Q: The target is a PEGA domain-containing protein from Desulfuromonadia.

Target sequence: MEFFTCPCPETGDVMLDDKNLGPNRDAGGKLLTKQCNPGLHTVVLRFSDGRCCDPSSVKVRIRETDPILPMEVPFKCV

Starting binder: SNSEDENSEEYQAISNAFIGKAEEILADGGDEELLSRLLDVASQQPDKYKKMYEKLKKIIEEGLAKS

Predicted structure:
């Protein structure tokens, strides 16, 4: 079991292989740690207002993580 | 209470990751800052993991009480 975050200045929905895992940050702005199986995943940060992130999607191998050492998958809000 | 998720492979893998990390930190001196960070991450998990969070909290509290 692996762990990751999606740093971004704004809050969006974390998509993992087309599955919505909920927001990347809580109401207080704290990054939420997500979980996934080990291996290659496609991560997207999606906003309800239709803005695109940069990058629009990330294909990343997630491995060697733990709950307090998650992999960071950052996005820029454009 | 018991749930189907508690016996699932996914639930067990996540629970083992959190509990295993807590036991590792406790064995390596019981750093309260790291244990607090671990609990914070566990509290952020979906409600179906609430029982795991409560178990983790109890393990940490008992581990710290022994030091």
């Amino acid at each position: 079991m692996e762990f990751f975050t999606c740093p971004c200045p704004e809050t969006g929905d974390v998509m993992l292989d087309d599955k919505n895992l909920g927001p990347n940050r809580d109401a207080g702005g704290k990054l939420l740690t997500k979980q996934c199986n080990p291996g290659l995943h496609t991560v997207v940060l999606r906003f309800s207002d239709g803005r695109c992130c940069d990058p629009s999607s990330v294909k990343v191998r997630i491995r060697e993580t733990d709950p307090i050492l998650p992999m960071e998958v950052p996005f820029k809000c454009v | 209470s018991n749930s189907e998720d508690e016996n699932s492979e996914e639930y067990q893998a996540i629970s083992n990751a959190f509990i295993g990390k807590a036991e590792e930190i406790l064995a390596d001196g019981g750093d309260e800052e790291l244990l607090s960070r671990l609990l914070d991450v566990a509290s952020q998990q979906p409600d179906k993991y609430k029982k795991m969070y409560e178990k983790l909290k109890k393990i940490i509290e008992e581990g710290l009480a022994k030091s």

A: All structures and binding outcomes here are computed predictions, not measurements.

Q: What does E61D do to the binder?

A: It is predicted to be harmless. Neither Glu61 nor the shorter Asp, on binder helix 3, keeps a steady contact with the target. The starting design remains the parent, which is replaced only when a mutant improves on it.

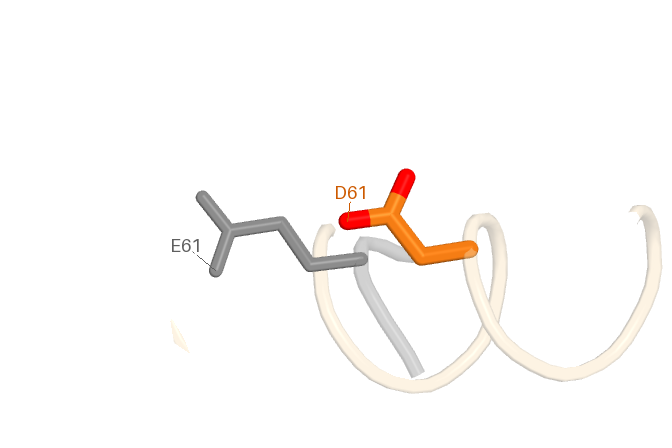
E61D, with the old side chain gray and the new one orange; target residues, blue in close-ups, are too distant to appear. Here and below, any dashes link polar atoms that lie close in one sampled model; the text counts only contacts that most of the models share.

Q: What about L38M with V41T?

A: The pair is predicted to be very damaging. On the parent's helix 2, Leu38 rests against target Pro67 and Ile68, and Val41 against target Thr33 and Pro67. The mutant has no reliable placement. A flexible Met and a polar Thr may suit this largely nonpolar patch poorly, but their effects cannot be separated.

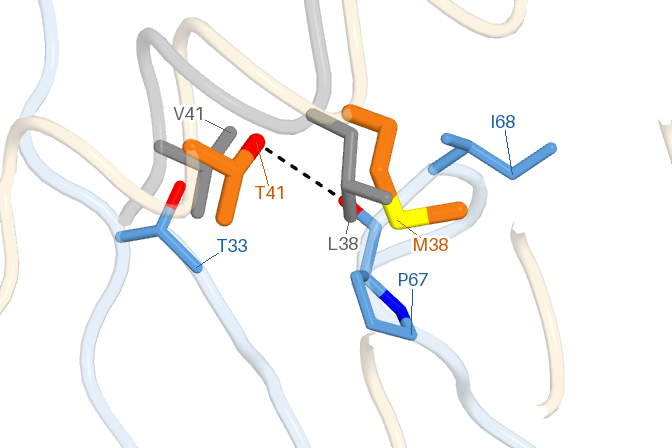
V41T and L38M beside target Thr33, Pro67 and Ile68.

Q: And the charge reversal E32R?

A: It is predicted to be tolerated. Binder position 32, on helix 2, has no lasting target contact with either charge. Binder Gln44 loses its hydrogen bond to the target's Thr33 backbone, at no evident cost.

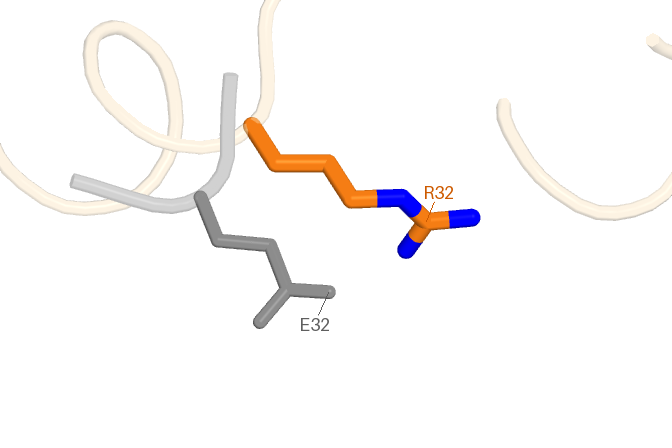
E32R, with no target residue near enough to draw.

Q: How do I14V, A17V and V41R fare together?

A: The modelled interface deteriorates. On the parent's helix 1, Ile14 touches target Met1 and Gln35, and Ala17 meets target Phe3. The mutant's contacts are uncertain. Putting a long, charged Arg where Val41 meets target Thr33 and Pro67 is a plausible cause, though either new valine could contribute.

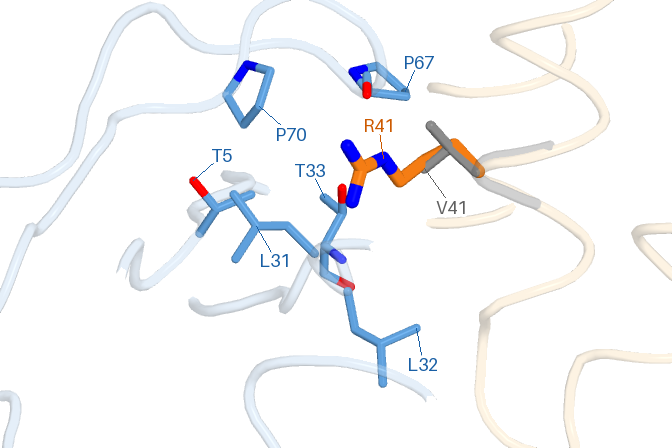
V41R laid onto the parent's pose, near target Leu31, Leu32, Thr33 and Pro67.

Q: What happens with R37D?

A: The modelled interface holds about level. Arg37 on binder helix 2 lies against target Ile68, which the shorter Asp only grazes. That suggests neither this packing nor the positive charge is essential.

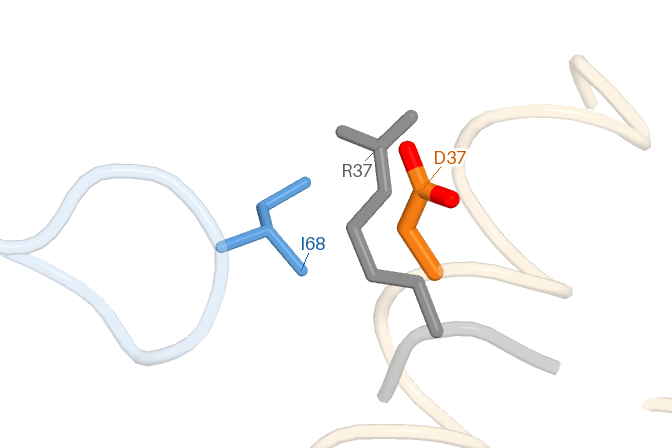
R37D next to target Ile68.

Q: And R37V, Q44Y and Y49H?

A: This combination is predicted to be harmful. In the parent, Arg37 meets target Ile68, Gln44 on helix 2 touches target Leu32 and hydrogen-bonds to the Thr33 backbone, and binder loop residue Tyr49 has no steady partner. The mutant cannot be placed with confidence. An aromatic ring may fit poorly where the Gln amide sits, but that substitution is not isolated.

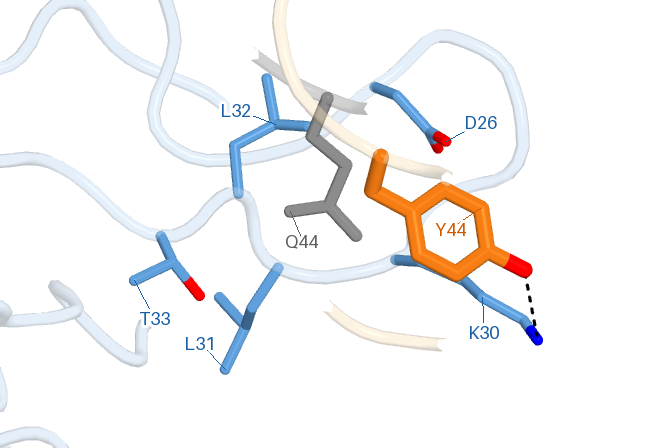
Q44Y among target Asp26, Lys30, Leu31, Leu32 and Thr33.

Q: What does V41S do alone?

A: The modelled interface deteriorates sharply. Binder Val41 covers target Thr33 and Pro67, whereas with Ser no dependable arrangement emerges. The small, polar side chain probably supplies too little nonpolar surface. The mutants carrying Thr or Arg here are also consistent with a need for a compact hydrophobic residue.

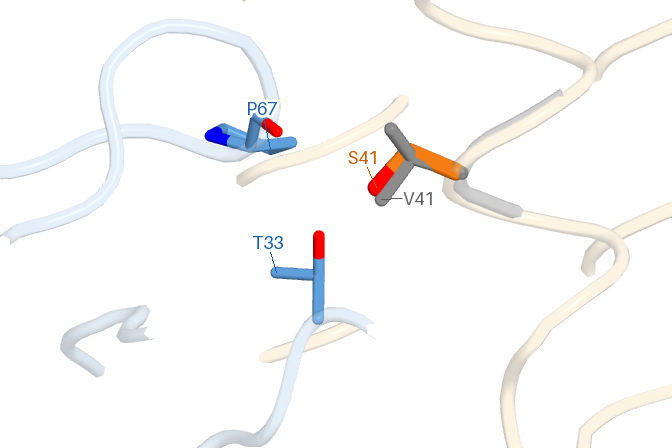
V41S superimposed on the parent's pose, with target Thr33 and Pro67.

Q: How about I14Y with L38F?

A: They are predicted to be strongly harmful. Aromatic rings replace binder Ile14, beside target Met1 and Gln35, and binder Leu38, beside target Pro67 and Ile68. Crowding at either site is possible, but the mutant's placement is too uncertain to tell.

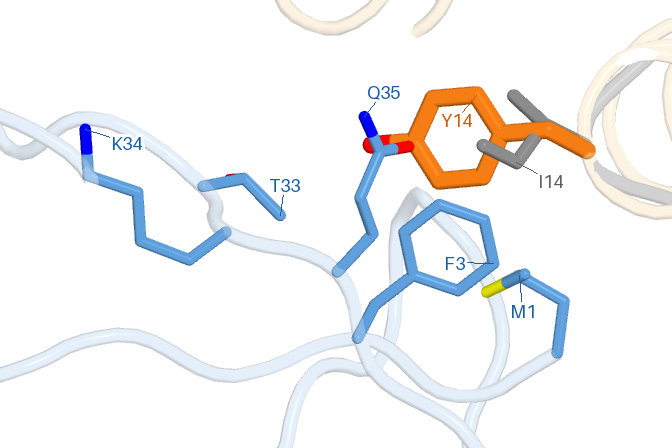
I14Y laid onto the parent's pose, near target Met1, Phe3 and Gln35.

Q: What comes of S3Y with I60V?

A: The modelled interface improves, and this mutant becomes the parent. Binder position 3, in a loop, and position 60, on helix 3, lack steady target contacts before and after. Binder Gln44 even loses its bond to the target's Thr33 backbone, so the contacts do not explain the gain.

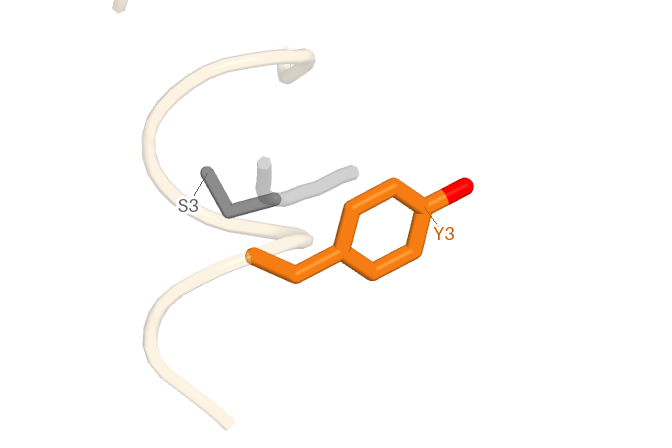
S3Y, with no target residue within drawing range.

Q: And Q44W?

A: It is predicted to be severely damaging. In this parent, Gln44 only brushes target Lys30, Leu31 and Leu32, yet with Trp the binder finds no convincing position. A light contact need not mean spare room: the target loop may not accommodate a large ring, which would also fit the mutant containing Q44Y.

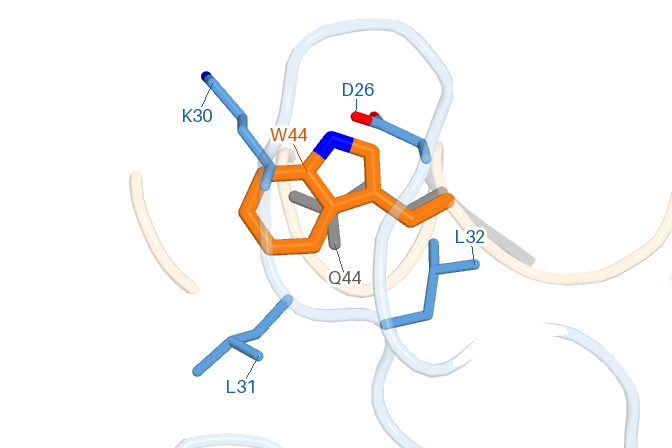
Q44W beside target Asp26, Lys30, Leu31 and Leu32.

Q: What about S36D with V60I?

A: The pair is predicted to be tolerated. Neither binder position 36, on helix 2, nor position 60 engages the target in either form. Restoring Ile60 without a clear cost hints that Tyr3 matters more in the earlier gain, though S36D clouds the comparison. The parent keeps Ser36 and Val60.

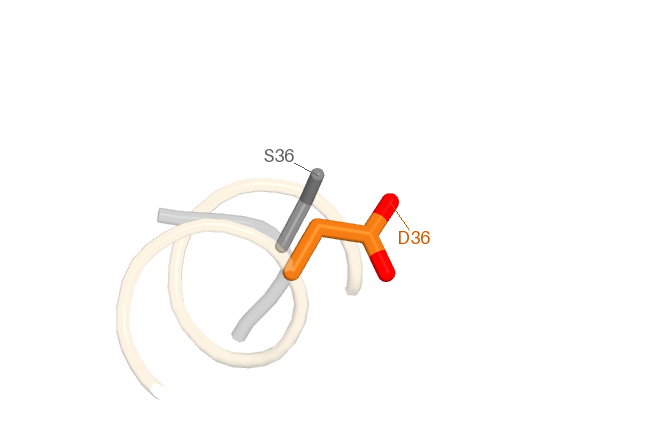
S36D, with no target residue close enough to show.

Q: How do F18W and L38F fare?

A: Together they are predicted to be harmful. Phe18 on binder helix 1 contacts target Phe3 and Pro67, while Trp meets Met1, Phe3 and Gln35. Binder Phe38 keeps target Pro67 but loses Ile68. Binder Ile14, Ala17 and Lys21 also lose their packing against target Gln35, Phe3 and Asp66, respectively. The larger side chains seem to shift the fit across the interface.

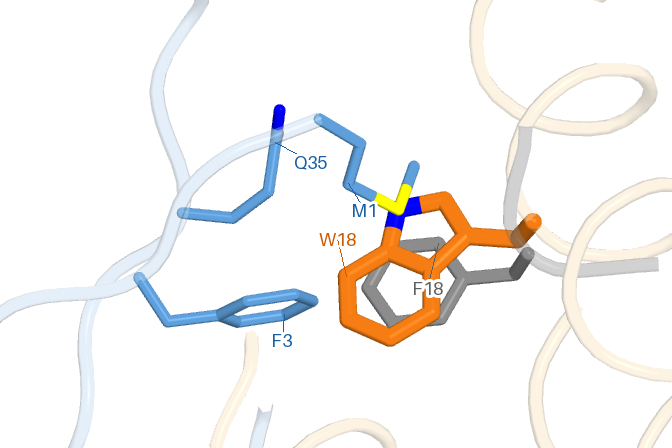
F18W with target Met1, Phe3 and Gln35, the parent laid onto the mutant's pose.

Q: What does I14T do?

A: It is predicted to be highly advantageous, and is carried forward. Binder Ile14 lies against target Met1 and Gln35; Thr gives up Met1 but stays against Gln35 and hydrogen-bonds to it. Binder Tyr49 now also touches and hydrogen-bonds to that Gln35, and binder Gln44 regains its bond to the target's Thr33 backbone. Thr is branched like Ile, but its hydroxyl probably makes it a better partner for the target's amide.

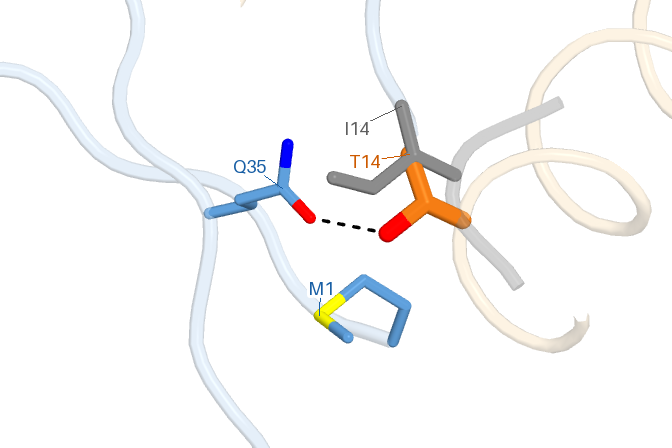
I14T beside target Met1 and Gln35.

Q: And K48S, I59V and S67Q?

A: The set is predicted to be helpful, so all three join the parent. Binder loop positions 48 and 67 and helix 3 position 59 make no steady target contact before or after. Binder Glu10 gains a contact with target Met1, but any link is indirect, and no single substitution can take the credit.

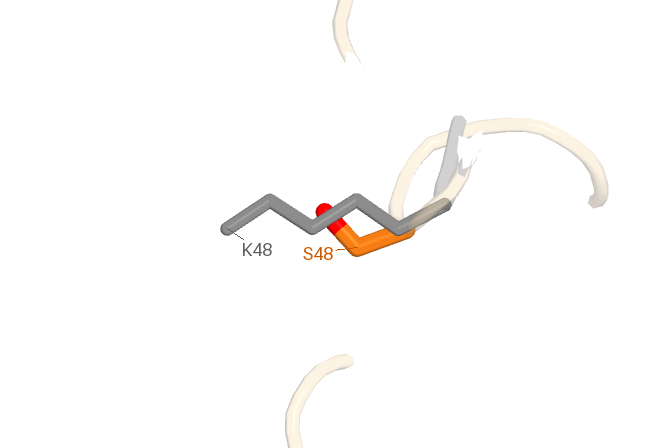
K48S, with no target residue near enough to appear.

Q: What happens with E10Y and R37Y?

A: The modelled interface deteriorates. Glu10 on binder helix 1 touches target Met1, and Tyr extends to Gln35 and Asn37 as well. In this parent, Arg37 hydrogen-bonds to the target's Ile68 backbone, whereas Tyr only leans on that residue. Losing the bond may matter, or Tyr10 may intrude around target Gln35.

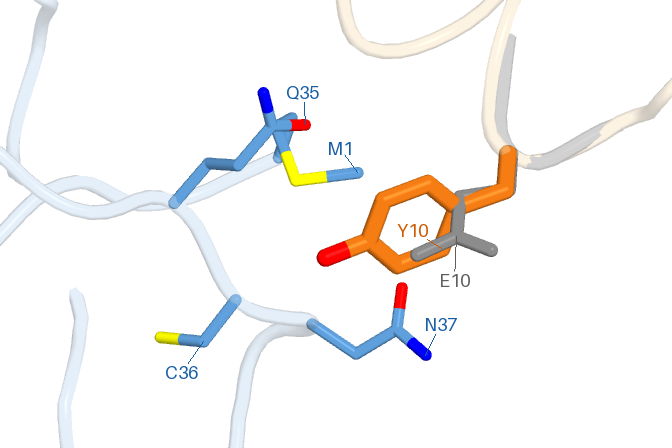
E10Y with target Met1, Gln35, Cys36 and Asn37.

Q: How about F18I?

A: It is predicted to be very damaging. Ile still reaches target Phe3 and Pro67, as binder Phe18 does. Binder Lys21 gains contact with target Pro67, while binder Tyr49 stops packing against target Gln35. These shifts hardly explain so large a loss; a flat phenyl ring may simply match the target's two rings better than a branched chain.

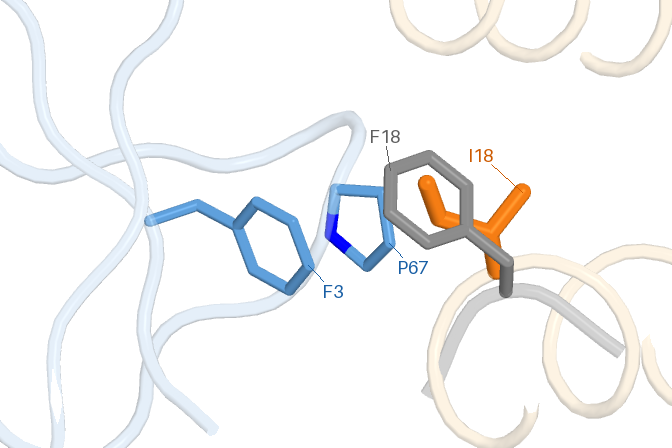
F18I beside target Phe3 and Pro67.

Q: And Y3S with T14I?

A: The modelled interface deteriorates greatly. Binder position 3 still has no steady contact. Ile14 regains target Met1 but cannot hydrogen-bond to Gln35 through its side chain. Binder Tyr49 and Gln44 lose their bonds to target Gln35 and Thr33, and binder Glu10 leaves target Met1. This supports the value of Thr14, although Y3S may contribute.

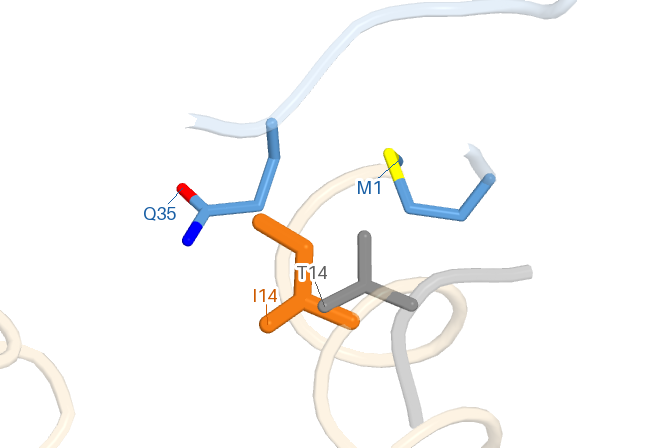
T14I next to target Met1 and Gln35.

Q: Which design comes out best overall?

A: The one carrying S3Y, I14T, K48S, I59V, I60V and S67Q. Its interface is confidently modelled and is predicted to be far better than the starting one.

Final binder: SNYEDENSEEYQATSNAFIGKAEEILADGGDEELLSRLLDVASQQPDSYKKMYEKLKKVVEEGLAKQ

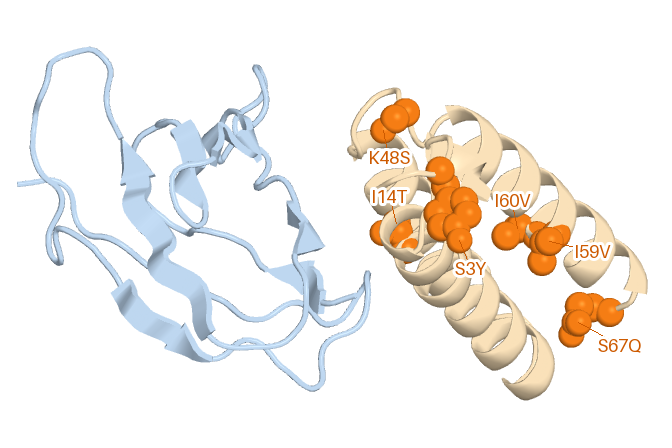
The final complex, with the target pale blue, the binder pale orange and side chains that differ from the start as orange spheres.

Q: What does this target want from a binder?

A: The predictions favor a closely fitted nonpolar center, with binder Phe18 against target Phe3 and Pro67, Leu38 against target Pro67 and Ile68, and Val41 against target Thr33 and Pro67. Beside it they favor hydrogen-bonding side chains: binder Thr14, the clearest single gain, joins Gln45 and Tyr49 around target Gln35, while binder Gln44 and Gln45 reach the target's Thr33 backbone. Binder Lys21 and Asp40 form salt bridges with target Asp66 and Lys30, though no mutant tests them.

On the binder, the predictions argue against Ser at 41, Ile at 14 or 18, and Trp at 44. Less directly, the combined mutants discourage other polar residues at 41 and larger aromatic side chains at 14, 18 and 38.